A binder for this bacterial cupin has to cover a chemically mixed surface, where aliphatic and aromatic side chains lie among charged groups and exposed backbone. Burying the nonpolar parts is favorable, but a polar group buried with them loses its water and needs a new partner. The binder here is a nanobody (VHH) of 116 residues. Every structure and outcome described is a computational prediction, and none has been tested in the laboratory.

Target sequence: MSDHKMQRGSLNAPNDVVRFGLIKKEEVVLDGVIVHRVTFDVGAKWSKDLKPVAGTESCLLPHVAYVQSGRLHVVMDDGSEDEFGPNDIMLLPPGHDAWSVGDEACVFIEFSAGGDIYEHNHSH

Starting nanobody sequence: QLQLVESGGGLVQAGGSMRLSCAASGSIDINVMGWHRQAPGKQRELVAAIADESTYYDDSVKGRFTISRDNTKNTVYLQMNSLKVEDTAVYYCARMRPGYPWFVYWGQGTQVTVSS

Predicted complex (target, then binder):
Amino acid sequence: MSDHKMQRGSLNAPNDVVRFGLIKKEEVVLDGVIVHRVTFDVGAKWSKDLKPVAGTESCLLPHVAYVQSGRLHVVMDDGSEDEFGPNDIMLLPPGHDAWSVGDEACVFIEFSAGGDIYEHNHSH
Amino acid sequence: QLQLVESGGGLVQAGGSMRLSCAASGSIDINVMGWHRQAPGKQRELVAAIADESTYYDDSVKGRFTISRDNTKNTVYLQMNSLKVEDTAVYYCARMRPGYPWFVYWGQGTQVTVSS
Repeated sequence: MSDHKMQRGSLNAPNDVVRFGLIKKEEVVLDGVIVHRVTFDVGAKWSKDLKPVAGTESCLLPHVAYVQSGRLHVVMDDGSEDEFGPNDIMLLPPGHDAWSVGDEACVFIEFSAGGDIYEHNHSH
Repeated sequence: QLQLVESGGGLVQAGGSMRLSCAASGSIDINVMGWHRQAPGKQRELVAAIADESTYYDDSVKGRFTISRDNTKNTVYLQMNSLKVEDTAVYYCARMRPGYPWFVYWGQGTQVTVSS
């Protein structure tokens, strides 16, 4: 039984910002959802820059992301692939690689269901 | 609860060596551990990571830095050789949790200063 209230977070003031090679992640943590603004600089590739620390697909929920700018090429483990550009919505199942395309960074906003976020955040 | 305690930082001359240690306590499930660094005026960036049998190094440190893990002590090490002034930063031990949307647990940091 949780007594949840209205919450506010902002990517203008993220809770954390971390760079992994050519990939930057800005994080906003709310109760029940984690939001990332992810920047793939020119030349960024998930299997090069992020795979060592990301592991396999996130939790049991689908990946949902909105592409703000730039273009991202995605290849699934089964060999299917697609490319996403500004204002596209990506629904990516587990098991893929991705890289920025062209001369500008790809920026997308990703929403994920959090785990037991309250307990971890409060214990730190 | 997870605690990460870094040690081993300090002052060293360029060309020298230094070893950082990170002891993890409160949780024994440390799948992906890493070292990040933050130089003045820069973003905190990944330097090296270790998961099971895999290691990763940022291009700026390949061949000079070595990450290793002693699971019996729940400790991760960063051996830094051939240090450069550009390696000056606060070094943070980190645990990356697989299976969730990405997030990082941070240690308190230890200062490494490389003088010319």

Residues are numbered sequentially along each chain, without an antibody numbering scheme. In the starting model, nanobody framework residues R44 and L46 form backbone hydrogen bonds with target R19. Nanobody V32, L46 and M96 gather around target V53, Y56 rests on target P52, and W102 in CDR3 lies against target F20, K25 and H36. Each mutant is made from and compared with the baseline, the best design so far, which is initially this sequence. All substitutions are in the nanobody.

The A51F substitution in CDR2 is predicted to weaken binding. The alanine has no consistent contact with the target, and with phenylalanine the complex has no reliable modelled arrangement. The large ring may disturb its surroundings in the nanobody, but the contacts do not establish a cause.

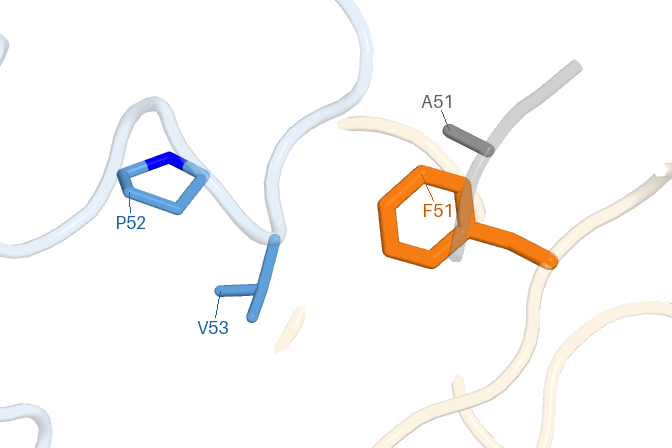
A51F near target P52 and V53, with the old side chain in gray, the new one in orange and target residues in blue. Here and below, any dashes link polar atoms that lie close in one sampled model; the text follows the consensus of the predictions, so the two can differ.

With M96T in CDR3, the modelled interaction gets stronger, and this mutant becomes the baseline. Threonine packs against target V53, as methionine does. The gains lie elsewhere: nanobody A49 now meets target P52, and P101 and F103 meet target L61. A shorter, β-branched side chain may let CDR3 settle closer to the target while still covering the valine.

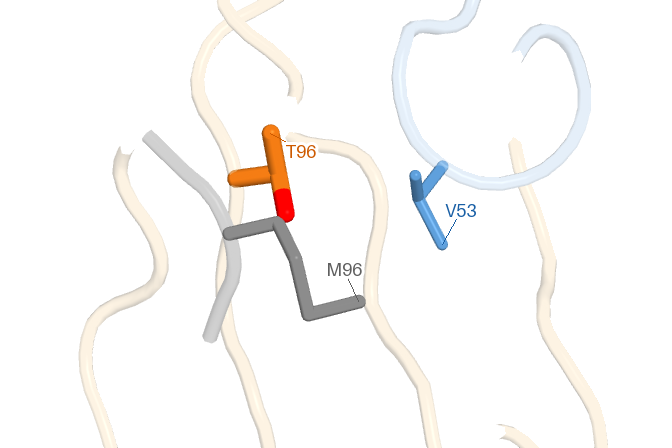
M96T beside target V53.

The CDR3 substitutions R97F and G99L together make the modelled interface deteriorate sharply. R97 only grazes target A54, and the phenylalanine lies against target H120 instead. G99 forms backbone hydrogen bonds with target A54 and L60, whereas leucine merely brushes L60 and L61, and nanobody F103 also leaves L61. The loop may need the backbone freedom of glycine, although this mutant cannot separate the two substitutions.

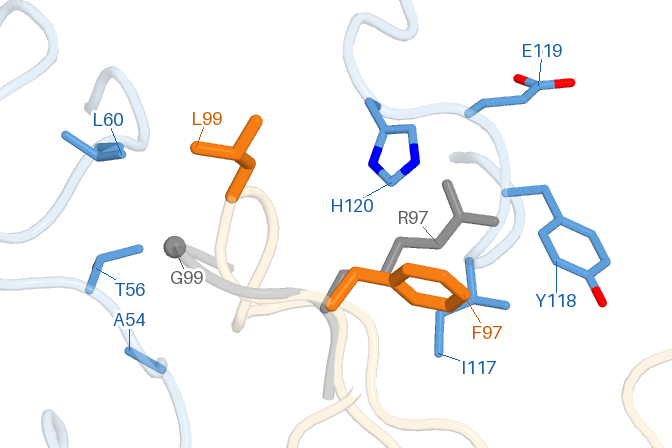
R97F and G99L with target A54, T56, L60 and H120.

Replacing a CDR3 proline with tyrosine, P101Y, is expected to hurt binding severely. Proline fits against target V53, A54 and L61, while the mutant cannot be placed on the target with confidence. Proline both restricts the backbone and offers a compact nonpolar surface, and a long aromatic side chain probably serves neither purpose here.

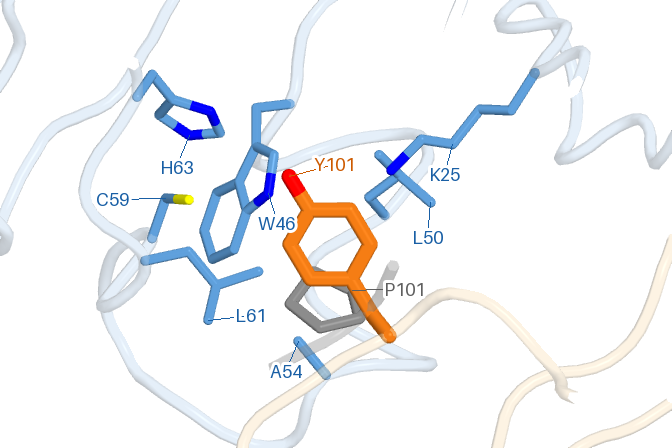
P101Y among target K25, W46, L50, A54 and L61.

A mutant combining V32W in CDR1 with Y100W in CDR3 is predicted to bind far more weakly. In the baseline, V32 touches target V53 and Y100 touches target L61. With both tryptophans present, no dependable binding geometry emerges. Crowding by the indole rings is plausible, but either substitution could be responsible.

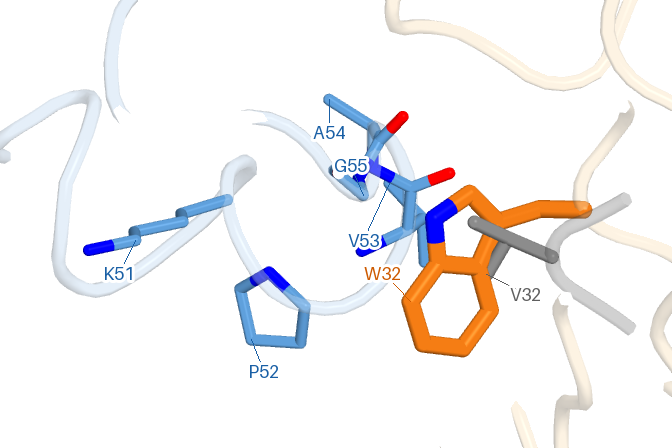
V32W beside the target segment from K51 to G55.

When Y100L is made in CDR3, the modelled interaction gets weaker. Tyrosine packs against target L61, whereas leucine makes only glancing contact with L61, I117 and Y118. Hydrophobicity alone appears insufficient at this position, perhaps because leucine sits poorly against the target loop.

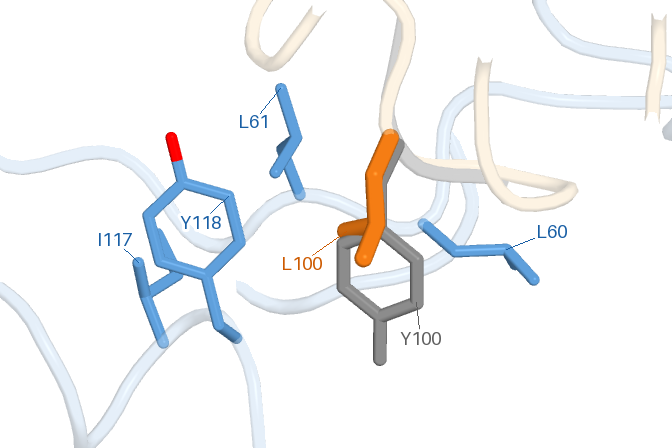
Y100L with target L60, L61, I117 and Y118.

F103L, further along CDR3, leaves predicted binding essentially unchanged, and the baseline keeps its phenylalanine. The ring contacts target I34 and L61, while leucine finds no lasting partner. The hydrogen bond from nanobody W102 to target E110 also disappears. These losses carry no evident cost, which suggests that the contacts contribute little in this background or are offset in some unseen way.

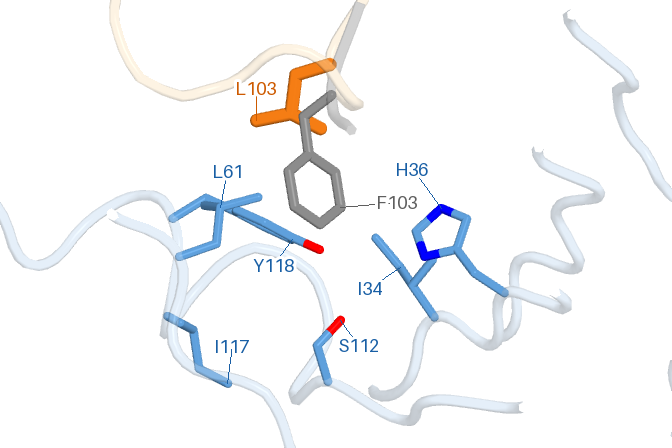
F103L near target I34, H36 and L61.

The CDR3 pair T96M and Y100M, which restores the original residue at 96, is predicted to weaken binding. The methionines keep the respective contacts with target V53 and L61. Nanobody P101 gains target L50 but loses L61, and nanobody A49 separates from target P52. This partly reverses the changes seen with M96T and is consistent with a preference for threonine, though Y100M may share the cost.

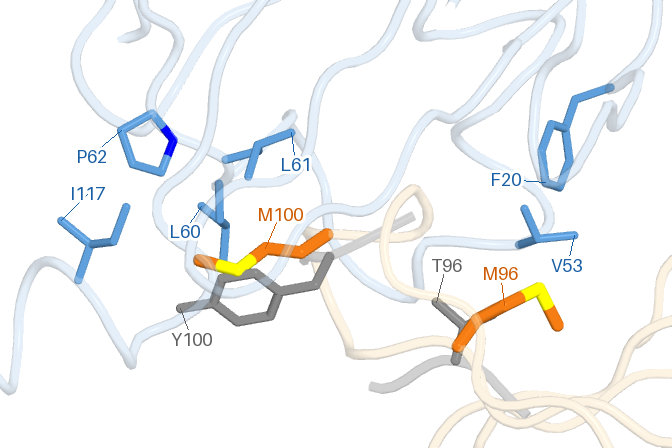
T96M and Y100M with target F20, V53, L60 and L61.

With G99D alone in CDR3, the modelled interaction gets much weaker. Glycine bonds through its backbone to target A54 and L60, and the aspartate mutant has no trustworthy docked position. A side chain here may obstruct the close approach of the two backbones or alter the turn of the loop, and a carboxylate would also be costly to remove from water.

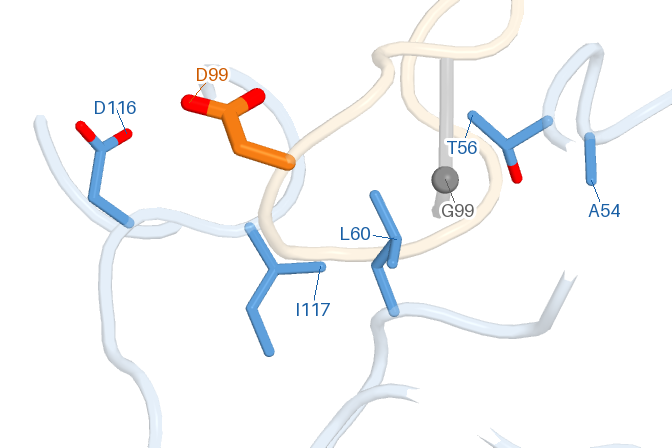
G99D, laid onto the pose of the earlier design, near target A54, T56 and L60.

P101F is predicted to weaken binding greatly. The fit of proline against target V53, A54 and L61 again gives way to an uncertain placement of the nanobody. Because phenylalanine behaves like tyrosine, the hydroxyl group is unlikely to be the cause, and the bulk of the ring or the loss of the proline constraint is more plausible.

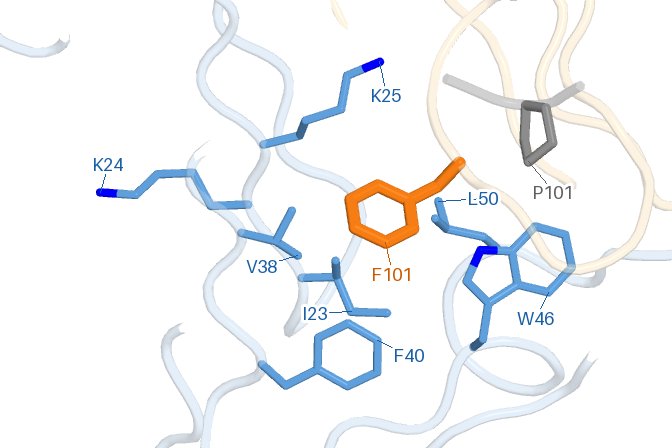
P101F near target K25, V38, F40, W46 and L50.

When P98E and Y100N are introduced together in CDR3, the modelled interface improves, and both join M96T in the baseline. P98 only skims target A54 and T56, whereas glutamate packs against target G55. Asparagine retains the contact of tyrosine with target L61. Polar side chains may suit partly exposed positions beside this loop, and removing proline may relax CDR3, but neither substitution can be credited alone. Nanobody A49 loses target P52, and P101 and F103 lose target L61, so the contacts that arrived with M96T appear dispensable here.

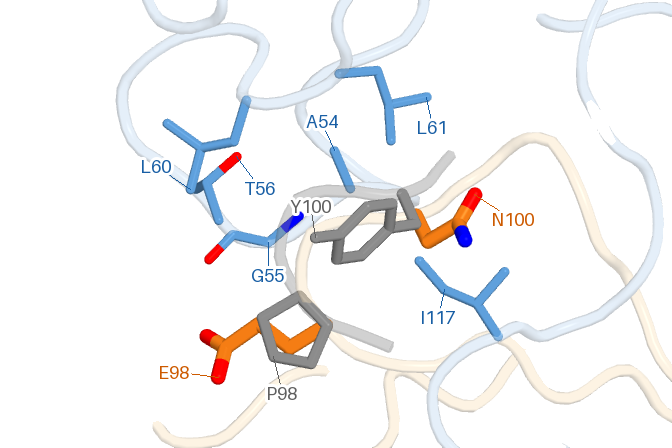
P98E and Y100N with target A54, G55, T56 and L61.

Combining N31D in CDR1 with Y56H in CDR2 is expected to help binding, and both are carried forward. Neither asparagine nor aspartate at 31 touches the target consistently, and histidine rests on target P52 as tyrosine does. Nanobody T96 trades a hydrogen bond to the backbone of target V53 for packing against that residue, while G99 loses its backbone bond to target A54. These contacts do not readily explain the gain or show which substitution supplies it.

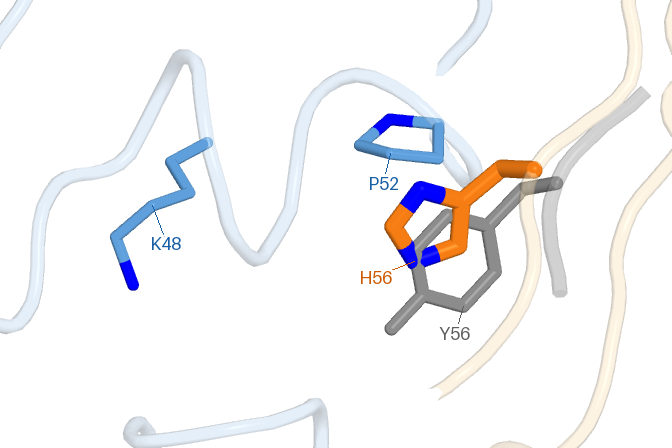
Y56H beside target K48 and P52.

With W102L in CDR3, the modelled interface deteriorates drastically. In the baseline, tryptophan lies among target K25, H36, V38, L50, L61 and E110, with a hydrogen bond to E110 and another from its backbone to K25. Leucine touches target I34 and S112 instead. Its neighbors are also affected, as nanobody N100 loses target L61 and P101 loses target L50 and V53. The indole, which combines a broad nonpolar face with a hydrogen bond donor, appears to anchor this part of CDR3 in a pocket of mixed polarity.

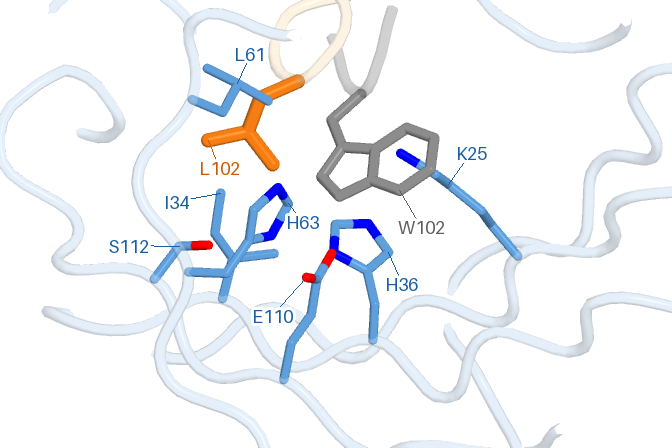
W102L among target K25, I34, H36, L61, E110 and S112.

G99N paired with the reversion N100Y makes the modelled interaction far weaker. In this baseline, G99 lightly touches target A54 and T56, and the asparagine that replaces it grazes L60 and L61. At 100, packing against target L61 dwindles to a marginal contact. Nanobody P101 shifts from target L50 and V53 to L61, and W102 loses its hydrogen bond to target E110. The loop seems to be displaced, which fits the other replacements of G99, although the reversion may contribute.

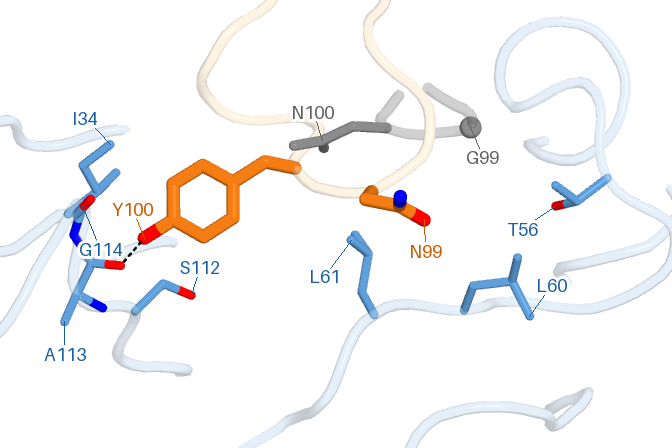
G99N and N100Y with target T56, L60 and L61.

The aromatic substitution W102F is expected to hurt binding badly. Phenylalanine keeps the contacts with target K25, H36 and L61, but lacks those with V38, L50 and E110 and makes neither hydrogen bond. An aromatic ring alone therefore seems insufficient. Since the bond to E110 disappears without evident cost in the F103L mutant, incomplete filling of the pocket may matter at least as much as the missing indole NH.

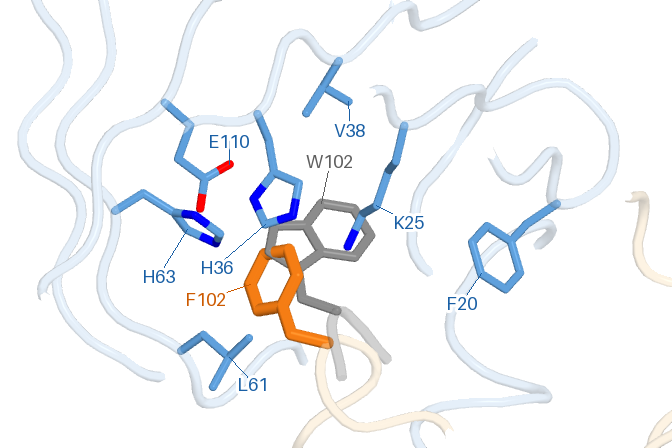
W102F among target K25, H36, V38, L61 and E110.

Together, W102L and F103K are predicted to weaken binding by a wide margin. Of the partners of tryptophan, leucine retains only target L61, and neither residue at 103 has a persistent contact in this background. Nanobody G99 regains its backbone bond to target A54 and P101 moves from target L50 to L61, while T96 and N100 lose target V53 and L61, respectively. W102L alone suffices for a large loss, so the effect of the lysine cannot be judged.

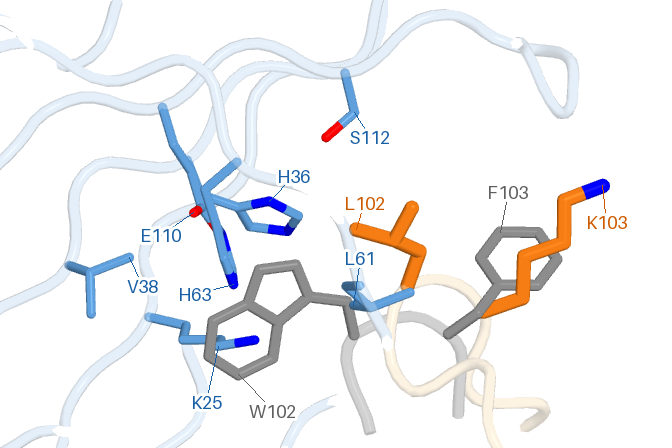
W102L and F103K with target K25, H36, L61 and E110.

When P101Y is combined with W102L, the modelled interaction gets much weaker. The baseline proline covers target L50, V53 and A54, the tryptophan fills the adjoining pocket, and without them the nanobody has no well-defined position. Each substitution is strongly unfavorable alone, and nothing suggests that a ring at 101 can stand in for the one removed from 102.

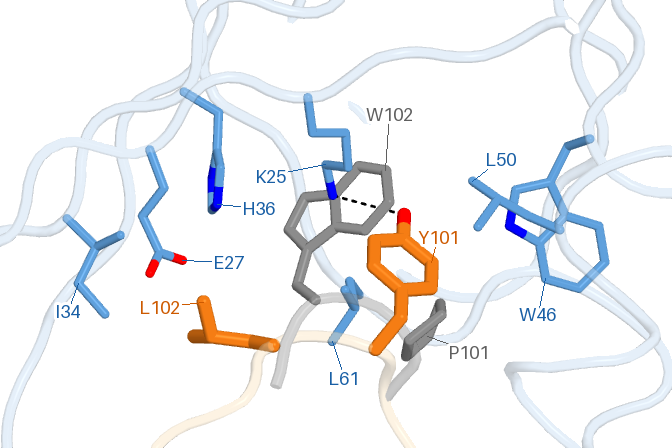
P101Y and W102L near target K25, H36, W46, L50 and L61.

The CDR3 pair N100E and F103W causes the modelled interface to deteriorate steeply. Beforehand, N100 rests against target L61 and F103 has no regular partner, while the mutant complex is too uncertain for contacts to be assigned. A second negative charge close to nanobody E98 or the extra bulk at 103 could be at fault, but the two are not separated.

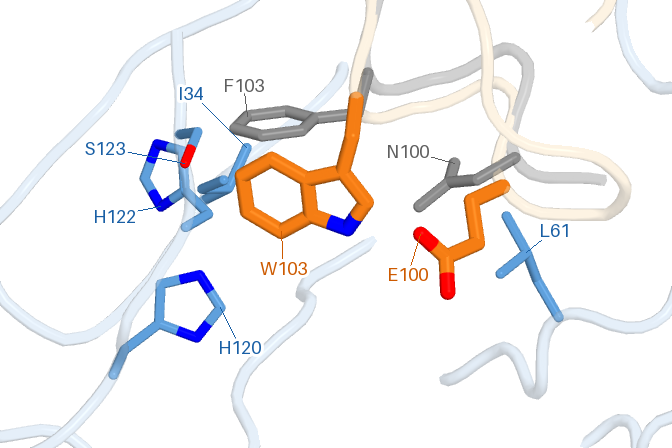
N100E and F103W near target I34, L61 and H120.

H56W in CDR2 is expected to hurt binding, and histidine is retained. Both rings lie against target P52, so the contacts alone do not account for the difference. Indole may be larger than this position beside the target helix comfortably accepts.

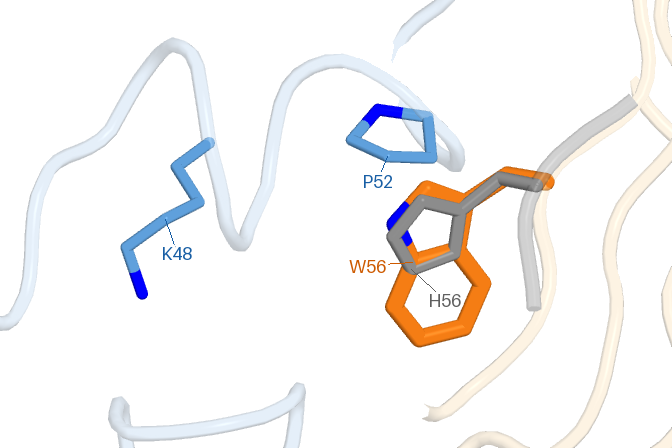
H56W beside target K48 and P52.

The best design overall carries N31D, Y56H, M96T, P98E and Y100N. Its predicted binding is much stronger than that of the starting nanobody, and its interface is modelled with confidence.

Final nanobody sequence: QLQLVESGGGLVQAGGSMRLSCAASGSIDIDVMGWHRQAPGKQRELVAAIADESTHYDDSVKGRFTISRDNTKNTVYLQMNSLKVEDTAVYYCARTREGNPWFVYWGQGTQVTVSS

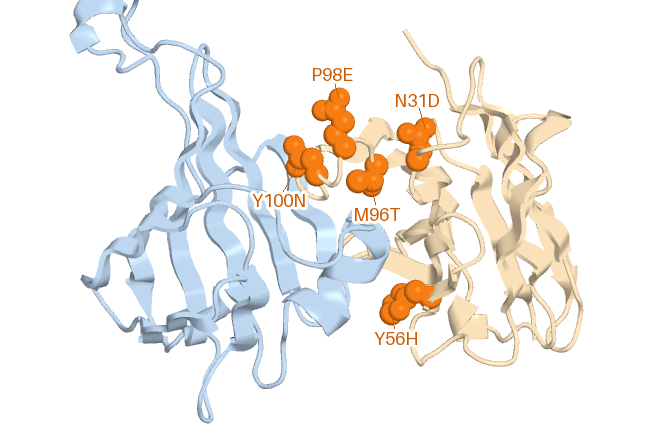
The final complex, with the target in pale blue, the nanobody in pale orange and the side chains that differ from the start as orange spheres.

The predictions favor a binder built around W102, P101 and G99 in CDR3. Tryptophan fills the pocket lined by target K25, H36, V38, L50, L61 and E110, compact proline covers target L50, V53 and A54, and glycine probably permits the loop shape that places both. Nearby, threonine at 96 is preferred to methionine against target V53, and the polar residues E98 and N100 are favored as a pair beside target G55 and L61. A modest ring at 56 suits target P52, with histidine favored in combination with D31.

The rest of the modelled interface comes from nanobody V32 on target V53 and from framework residues that no mutant varies. Nanobody R44 and L46 bond to the backbone of target R19, R44 forms a salt bridge with target D16, and Q43 contacts target V17 and R19, while L46 and W106 supply nonpolar cover for target F20, V53 and V18. The predictions argue most strongly against a smaller residue at 102, an aromatic ring at 101 or a side chain at 99. They also disfavor leucine at 100 and added bulk at 51 or 56.